# Design review of a nanobody against a Bacteroidota sigma-70 factor

The starting design is a nanobody of 123 residues with no reliably modelled position on its target, a sigma-70 family RNA polymerase sigma factor from Bacteroidota. All structures and binding effects described here are computed, not measured.

Target sequence: MTISKGKADQELDYTSLEDIQLIEQVVKNNDSKLFGILYDRYSNIVYNKCLSFVKSKDEAQDLTHDIFIKLFFQLKKFKGDAKFSTWLYSFTYNFCVNYVQRKYQKKKETFQRLDDLQHHPYEEIDDSEIYKMQAERLQRSLQSLDPNDKMVLLMKYMDGMSHKEIQQSIGVGESAVKMRINRAKQRLLDIYKNID

Starting nanobody sequence: EVQLVESGGGLVQPGGSLRLSCAASGFTSRIEVMGWFRQAPGQEREFVALIFRRTGLTDYSDSARGRFTISRDNAKNTVYLQMNSLKPEDTGVYFCAALARNPRVPGGFVGYWGQGTQVTVSS

Structure prediction before any mutation:
């Protein structure tokens, strides 16, 4: 005979747990059903971010699924130092950049190392140059932008990440983050000015 | 109803090579990723390599990158792990893993593990 007690009372709504508490339960129990709750919370957001890197809805759906699959295996790496959403967005961007580079045969980490070795002028691009951009023209300009430059701009201006959060995401020092953001702004502005 | 069968383990000297195979059977059409994990005595099971069905991307642990290569034969529902330049710290039981989509639970996955195959690297 089944020994069941208070099934309704024991089926606590895990959907009400904060991300970090839910993640602790998923990791502790290796529970793929509880992981489905994180999927429900974030799948549309992740999908829309993938659309920033690929043009096909089918391709963005495939990336979204693969991102959550990789996340399931690597969820224990989330330490709680930041909001899970911030950590997940970084995880998503890194996956998308890697995918685009492999599929389109772009160099993966060469820009990162080369930029770190170059002593660029410290002339900053004013953020007002970005805020002035027309939305449709900006979107087309972002589509042409190198995926690593696109990533840092999305982190900074779409997701509101601090320089420290970006440092942790891309694994470089603070001065390198500032230089990469400024370079990305310059390259976006150059594309924007030349796109019709 | 996915079964995973590993093969190819054994005893090898440091610097040697082994090729592990994992054949999947049963309801394999829902498999989204396959991969390899390993476990040394007294240690937690650790990630080694993954290969994704749809994108073809591969991912490796830091200890595996550059020495191990994961590949697949979709016609045979089989994944392989070519292990080169083996070291004593690679010793352990290697488990094939698969993660399949659960059509009854949105965003849900079902995990499958093989029985494991022993890899021993010693002089």
């Amino acid at each position: 005979m089944t020994i069941s007690k208070g099934k309704a009372d024991q089926e606590l709504d895990y959907t009400s747990l904060e991300d970090i508490q839910l993640i602790e339960q998923v990791v502790k129990n290796n529970d793929s059903k509880l992981f489905g709750i994180l999927y429900d919370r974030y799948s549309n957001i992740v999908y829309n971010k993938c659309l920033s890197f690929v043009k096909s809805k089918d391709e963005a759906q495939d990336l979204t699924h693969d991102i959550f699959i990789k996340l399931f295996f690597q969820l224990k790496k989330f330490k709680g130092d930041a909001k899970f959403s911030t950590w997940l967005y970084s995880f998503t961007y890194n996956f998308c950049v890697n995918y685009v580079q492999r599929k389109y045969q772009k160099k993966k980490e060469t820009f990162q190392r080369l930029d770190d070795l170059q002593h660029h002028p410290y002339e900053e691009i004013d953020d007002s140059e970005i805020y002035k951009m027309q939305a449709e023209r900006l979107q087309r300009s972002l589509q042409s932008l190198d995926p690593n430059d696109k990533m840092v701009l999305l982190m900074k201006y779409m997701d509101g990440m601090s320089h420290k959060e970006i440092q942790q995401s891309i694994g470089v020092g603070e001065s390198a983050v500032k230089m990469r953001i400024n370079r990305a702004k310059q390259r976006l502005l150059d594309i924007y000015k030349n796109i019709d | 109803e996915v079964q995973l069968v590993e093969s190819g383990g054994g005893l090898v000297q440091p610097g040697g090579s082994l090729r592990l195979s994992c054949a999947a059977s049963g309801f394999t059409s829902r498999i989204e990723v396959m991969g390899w994990f390993r476990q040394a005595p007294g240690q937690e099971r650790e990630f080694v390599a993954l290969i994704f069905r749809r994108t073809g991307l591969t991912d490796y642990s830091d200890s595996a990158r550059g020495r191990f290569t994961i590949s697949r034969d979709n016609a045979k529902n089989t994944v392989y792990l070519q292990m080169n330049s083996l070291k004593p710290e690679d010793t352990g039981v290697y488990f094939c893993a698969a993660l399949a989509r659960n059509p009854r639970v949105p965003g849900g996955f079902v995990g499958y593990w093989g029985q494991g195959t022993q890899v021993t690297v010693s002089s």

Numbering runs sequentially along each chain, not by an antibody scheme. Every replacement is in the binder, and each step is built on and compared with the current lead, the best design up to that point.

Step 1. With p.Asp59Arg in CDR2 and p.Pro106Gln in CDR3, predicted binding is weaker. One replacement reverses a charge and the other frees the backbone from a proline ring. Neither this variant nor the starting design settles convincingly on the target, so contacts cannot explain the loss.

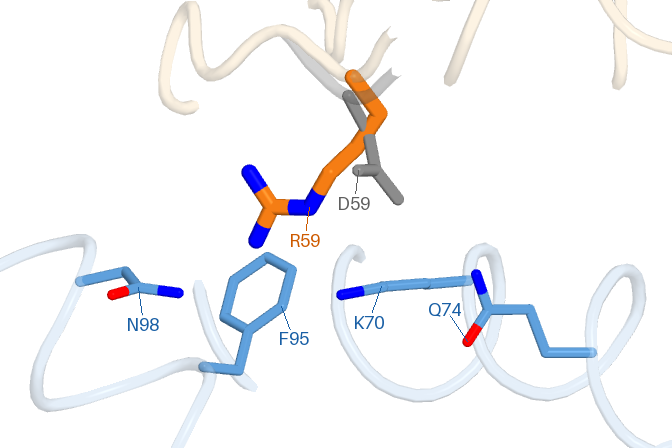
The binder's p.Asp59Arg is shown with target Lys70, Gln74 and Phe95, the old side chain in gray, the new one in orange and target residues in blue. Only one of the repeated predictions is pictured each time, with dashes for its possible hydrogen bonds; a bond that most other predictions lack is treated as absent in the text.

Step 2. The pair p.Leu57Glu in CDR2 and p.Arg101Tyr in CDR3 leaves predicted binding about the same. An acid takes the place of a hydrophobic side chain, and an aromatic ring that of a positive one. The more negative binder still has no dependable placement, and neither replacement is kept.

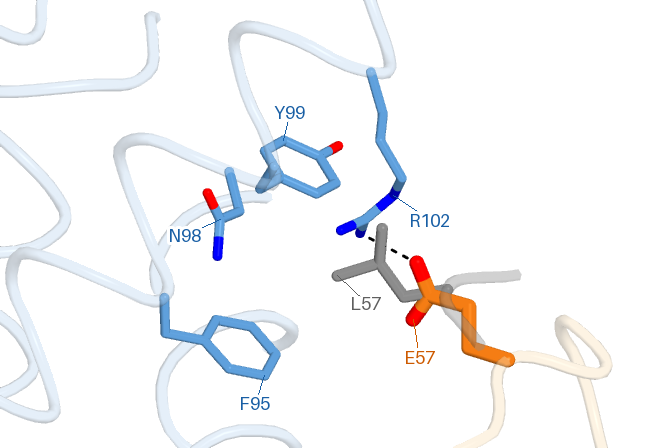
The replacement p.Leu57Glu appears with target Phe95, Tyr99 and Arg102.

Step 3. Combining p.Phe52Leu and p.Leu57Phe, both in CDR2, gives a design that comes out behind in the prediction. The swap moves an aromatic ring along the loop while keeping both positions hydrophobic. There is no trustworthy interface from which to read a cause.

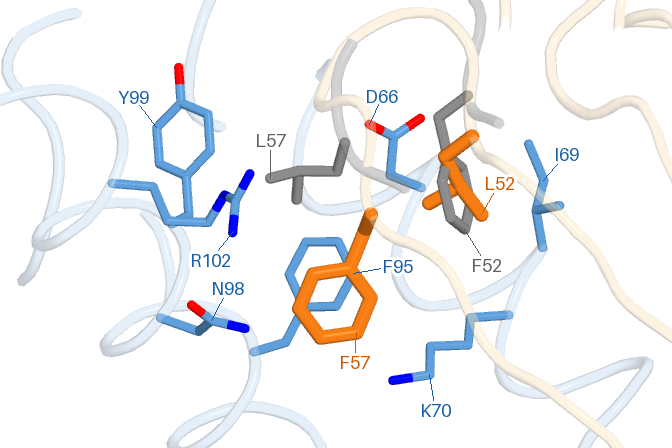
Target Asp66, Ile69, Phe95 and Arg102 are drawn with p.Phe52Leu and p.Leu57Phe.

Step 4. The variant with p.Glu32Lys in CDR1 and p.Leu57Val in CDR2 is predicted to bind worse. Lysine reverses the glutamate's charge, while valine is shorter than leucine and branches nearer the backbone. The binder's position remains uncertain, so neither change can be tied to a contact.

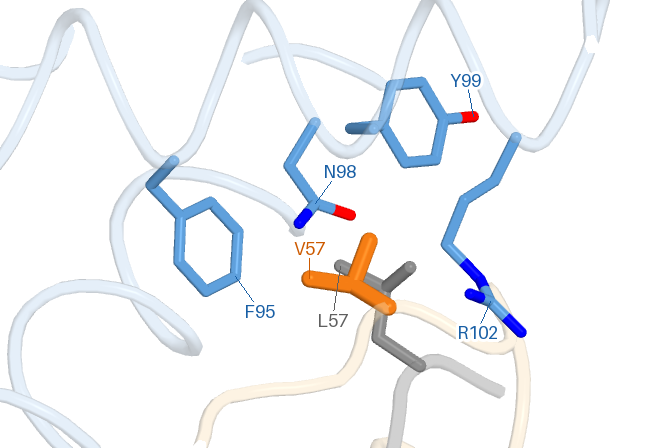
This view shows p.Leu57Val with target Phe95, Tyr99 and Arg102.

Step 5. Together, p.Glu32Tyr in CDR1 and p.Phe109Leu in CDR3 are predicted to diminish binding. One loop trades an acid for an aromatic ring and the other loses a ring, again without a credible arrangement on the target. The starting design remains the current lead.

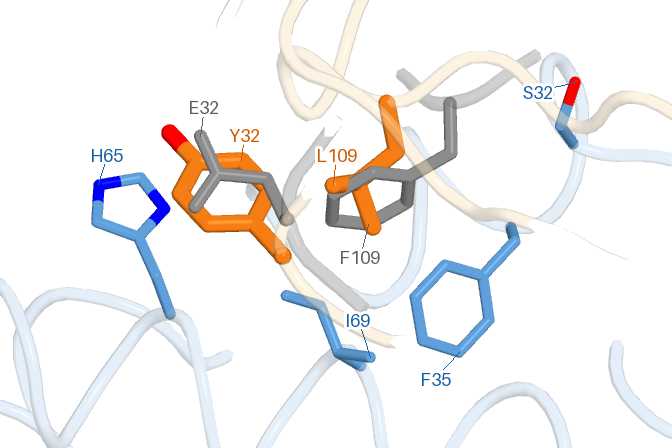
The replacements p.Glu32Tyr and p.Phe109Leu appear with target Ser32, Phe35, His65 and Ile69.

Step 6. With p.Val33Gly in CDR1 and p.Arg104Gly in CDR3, the modelled interaction gets far stronger. The binder now takes a defined position against the target's helices, yet its Gly33 only grazes target Ile69 and its Gly104 makes no lasting contact. Removing the side chains may relieve crowding or let the loops bend so that their neighbours reach the target, although the two effects cannot be separated. Both glycines are carried forward.

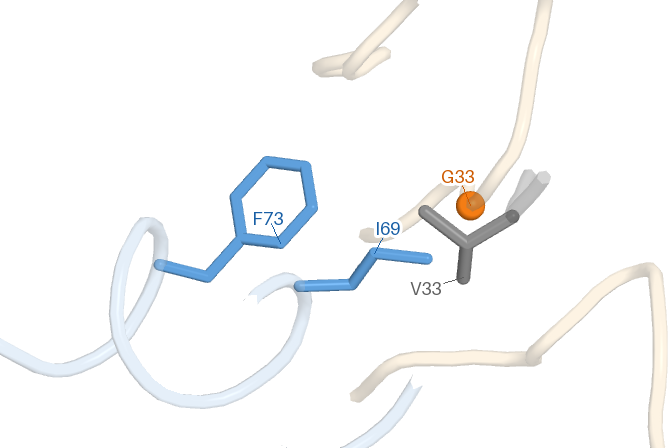
Target Ile69 and Phe73 are drawn with p.Val33Gly.

Step 7. Adding p.Leu57Asp in CDR2 and p.Leu99Phe in CDR3 is predicted to boost binding. The binder's Leu57 lies against target Phe95, Tyr99 and Arg102, and Asp57 exchanges that packing for a salt bridge to Arg102. Binder Phe99 covers the same target residues as the leucine: Ile69, Phe72 and Phe73. Elsewhere, binder Arg54 leaves target His65 and gains a salt bridge to target Asp66, which loses its hydrogen bond with binder Thr55. The backbone of binder Gly111 also gains a hydrogen bond to target Ser32. Better charge pairing is a plausible cause, though neither replacement is isolated. Both enter the current lead.

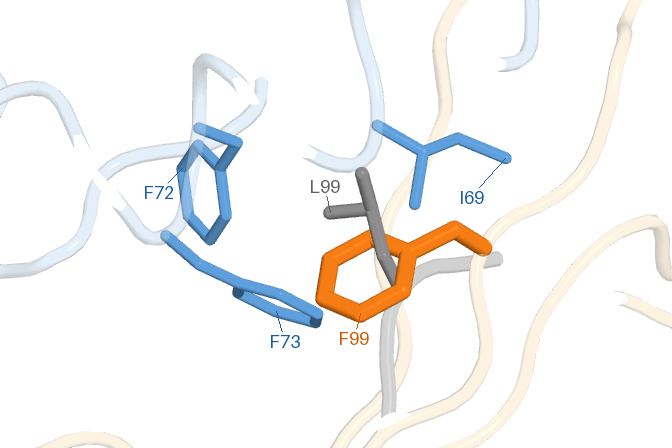
The replacement p.Leu99Phe is shown with target Ile69, Phe72 and Phe73.

Step 8. Predicted binding is far weaker with p.Arg54Leu in CDR2 and p.Phe109Thr in CDR3. In the current lead, Arg54 forms salt bridges with target Asp62 and Asp66, while binder Phe109 rests on target Ser32, Phe35, Ile69 and Phe72. Leucine cannot pair with the acids, and the small, polar threonine offers much less packing surface than a ring. The variant no longer has a reliable position on the target, and either loss or both could be responsible.

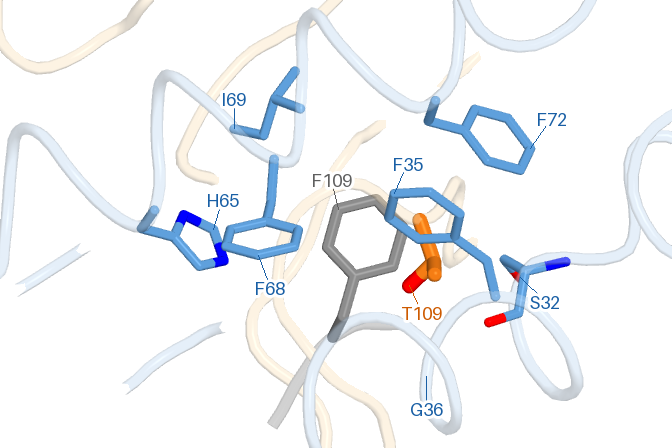
The variant with p.Phe109Thr is laid onto the earlier design's pose, with target Ser32, Phe35, Ile69 and Phe72 drawn.

Step 9. The CDR2 pair p.Thr55Asn and p.Asp57Ser comes out behind in the prediction. Binder position 55 only brushes target Tyr99 with either side chain. Binder Ser57 loses the salt bridge to target Arg102 and finds no steady partner, and the hydrogen bond from binder Gly111 to target Ser32 also disappears. Giving up a charge pair with no packing in return probably contributes, and the pair is dropped.

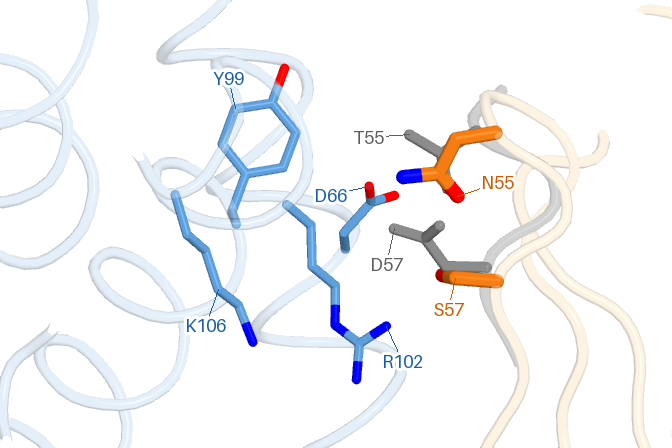
Target Asp66, Tyr99, Arg102 and Lys106 are drawn with p.Thr55Asn and p.Asp57Ser.

Step 10. With p.Phe99Leu and p.Pro103Gly, both in CDR3, the design is predicted to bind better. The binder's restored Leu99 packs against target Ile69 and Phe72 but gives up the contact with Phe73, while binder Glu32 shifts from target His65 to Ile69. Binder position 103 has no persistent contact as either proline or glycine, so the contacts offer no clear explanation. A more flexible loop may seat itself more easily. This variant becomes the current lead.

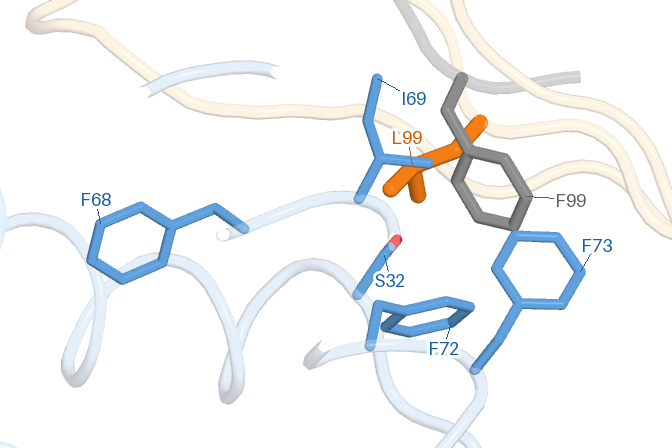
This view shows p.Phe99Leu with target Ile69, Phe72 and Phe73.

Step 11. Introducing p.Gly35Ala in CDR1 and p.Arg101Gln in CDR3 leaves the modelled interaction essentially unchanged. The alanine's methyl group packs against target Phe73, which the glycine scarcely reaches. Glutamine preserves the arginine's hydrogen bond and packing with target His65, suggesting that this contact does not need a positive charge. Gains may be offset nearby, since binder Ala97 leaves target Phe73 and binder Leu50 and Phe109 leave target Ile69. Neither replacement is kept.

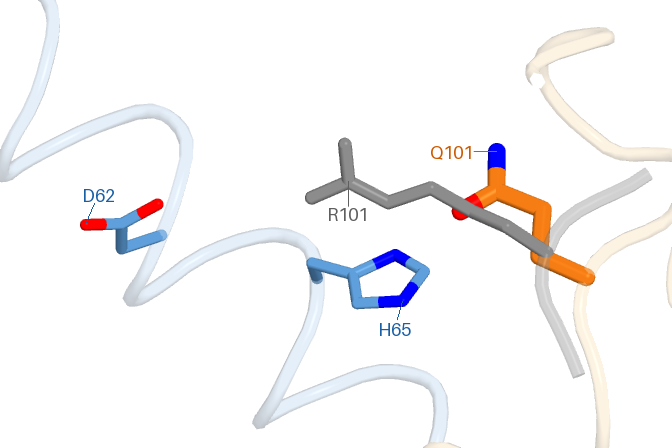
The replacement p.Arg101Gln appears with target Asp62 and His65.

Step 12. The modelled interaction gets weaker with p.Phe52Leu in CDR2 and p.Leu99Tyr in CDR3. The binder's Phe52 spans target Asp66, Ile69, Lys70 and Phe95, and leucine here loses Phe95. Binder Tyr99 keeps target Phe72 but trades Ile69 for Phe73, and the salt bridge between binder Asp59 and target Lys70 breaks. A larger ring carrying a hydroxyl may suit this hydrophobic patch poorly, but its effect is not isolated.

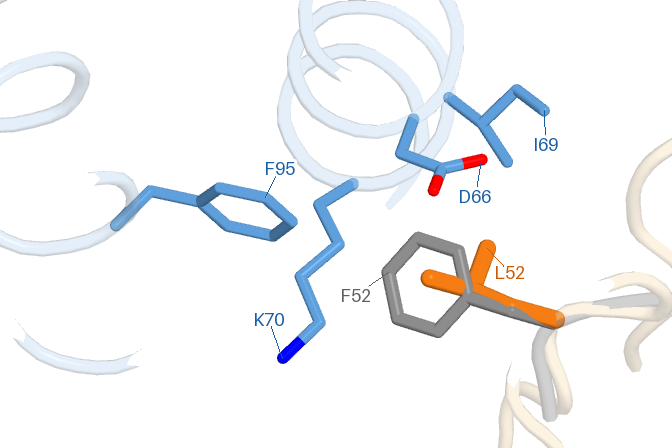
Target Asp66, Ile69, Lys70 and Phe95 are drawn with p.Phe52Leu.

Step 13. Pairing p.Phe52Leu with p.Asp57Leu in CDR2 comes out about level in the prediction. This time binder Leu52 keeps target Phe95 and loses Lys70. The current lead's Asp57 forms salt bridges with target Arg102 and Lys103, whereas leucine lies against target Phe95. Hydrophobic packing may compensate for the lost charge pairing, as the target offers both kinds of partner here. The current lead stands.

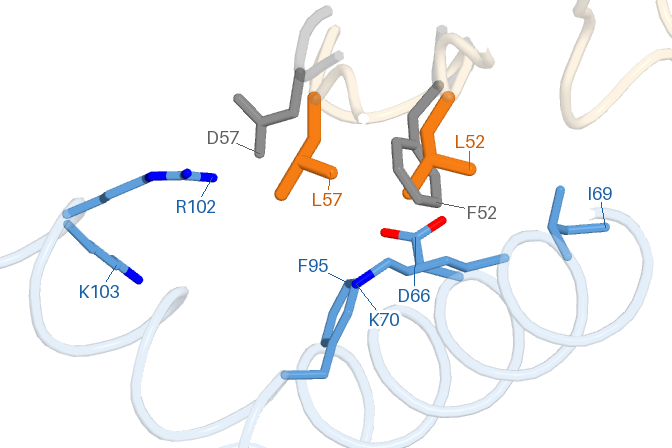
The replacements p.Phe52Leu and p.Asp57Leu appear with target Lys70, Phe95, Arg102 and Lys103.

Step 14. A design carrying p.Gly35Trp in CDR1 and p.Asp59Leu in CDR2 is predicted to bind far worse. The binder's Gly35 lies just within reach of target Phe73, where alanine is tolerated but tryptophan may be too bulky. Binder Asp59 makes a salt bridge to target Lys70 and a hydrogen bond to target Gln74, neither of which a leucine side chain can supply. The variant cannot be placed with confidence, so crowding and lost polar contacts both remain possible causes.

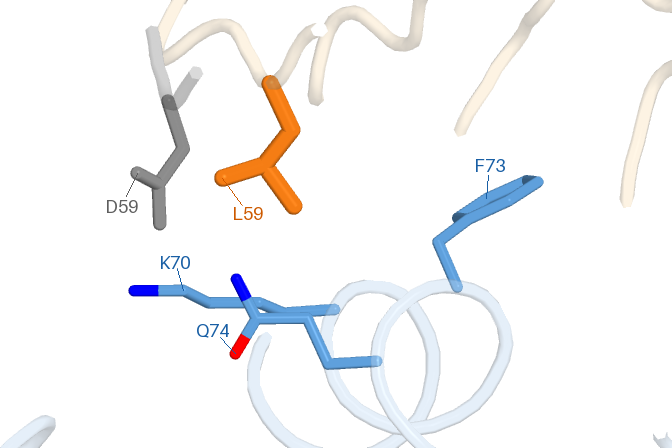
This view shows p.Asp59Leu with target Lys70, Phe73 and Gln74.

Step 15. The CDR2 replacements p.Leu50Tyr and p.Phe52Met are predicted to diminish binding. Binder Leu50 sits against target Ile69, Lys70 and Phe73, and tyrosine exchanges Ile69 for Gln74. Methionine keeps the phenylalanine's partners. Further away, binder Ala97 and Trp113 lose target Phe73 and Phe72 respectively. The larger tyrosine may nudge the binder off this hydrophobic patch, though the flexible methionine could also pack less well than a ring.

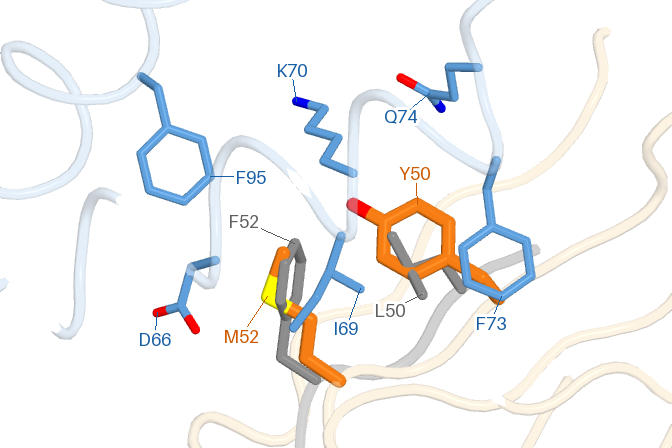
Target Ile69, Lys70, Phe73, Gln74 and Phe95 are drawn with p.Leu50Tyr and p.Phe52Met.

Step 16. With p.Gly33Ala in CDR1 and p.Phe52Leu in CDR2, predicted binding is weaker. The glycine only skims target Ile69 and Phe73, whereas alanine packs against Phe73. Binder Leu52 loses target Phe95, and although some contacts form elsewhere, binder Leu50, Ala97 and Trp113 lose target Ile69, Phe73 and Phe72 respectively. Even a methyl group at binder position 33 may act as a wedge. That would fit the earlier result with valine, but neither comparison isolates the position.

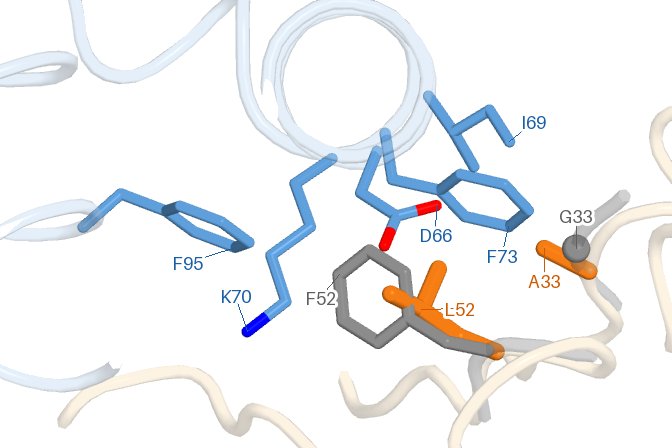
The replacements p.Gly33Ala and p.Phe52Leu are shown with target Ile69, Phe73 and Phe95.

Step 17. The combination of p.Phe52Leu and p.Asp57Phe in CDR2 is predicted to bind about as well as the current lead. Binder Leu52 gives up target Lys70, while binder Phe57 covers target Lys70 and Phe95 in place of the aspartate's salt bridges. As in step 13, packing seems to substitute for charge pairing without an advantage, and the replacements are not kept.

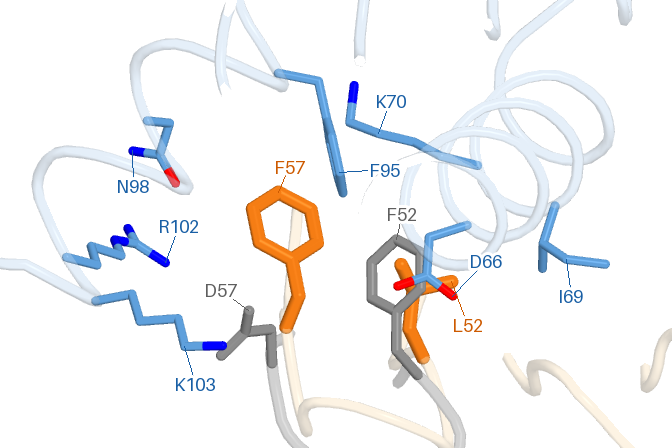
Target Lys70, Phe95, Arg102 and Lys103 are drawn with p.Phe52Leu and p.Asp57Phe.

The best design overall comes from step 10 and differs from the start by p.Val33Gly, p.Leu57Asp, p.Pro103Gly and p.Arg104Gly. Its predicted binding is far stronger than the starting design's, and its interface is modelled with confidence.

Final nanobody sequence: EVQLVESGGGLVQPGGSLRLSCAASGFTSRIEGMGWFRQAPGQEREFVALIFRRTGDTDYSDSARGRFTISRDNAKNTVYLQMNSLKPEDTGVYFCAALARNGGVPGGFVGYWGQGTQVTVSS

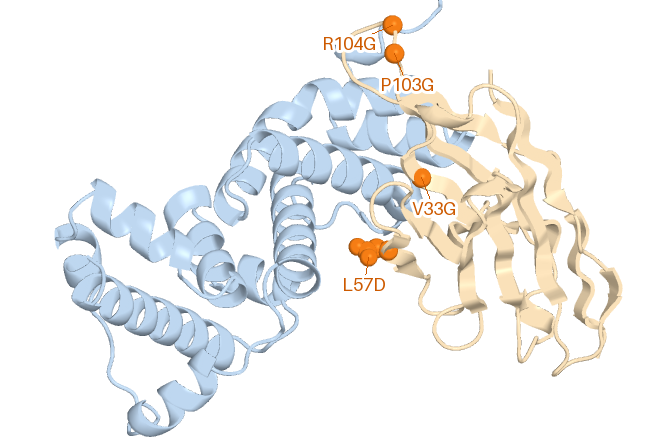
The whole final complex shows the target in pale blue and the binder in pale orange, with side chains that differ from the start as orange spheres.

For this target, the predictions favor hydrophobic cover over the helical patch of Ile69, Phe72 and Phe73. The binder supplies it through Leu50, Phe52, Ala97, Leu99 and Phe109, supported by framework Phe37, Phe47 and Trp113. Around that patch they favor complementary charges: binder Arg54 with target Asp62 and Asp66, binder Asp59 with target Lys70, binder Glu44 with target Lys76, and binder Asp57 with target Arg102 and Lys103. Binder position 57 also accepts leucine or phenylalanine alongside Leu52, and position 101 can hydrogen-bond to target His65 as arginine or glutamine.

The predictions also favor glycine at binder positions 33, 103 and 104, and glycine or alanine at 35. They argue against added bulk at 33, tryptophan at 35, tyrosine at 50 or 99, serine at 57, and removing the charges at 54 and 59 or the ring at 109. Because every step changes a pair of residues, each of these preferences is an inference from combined effects.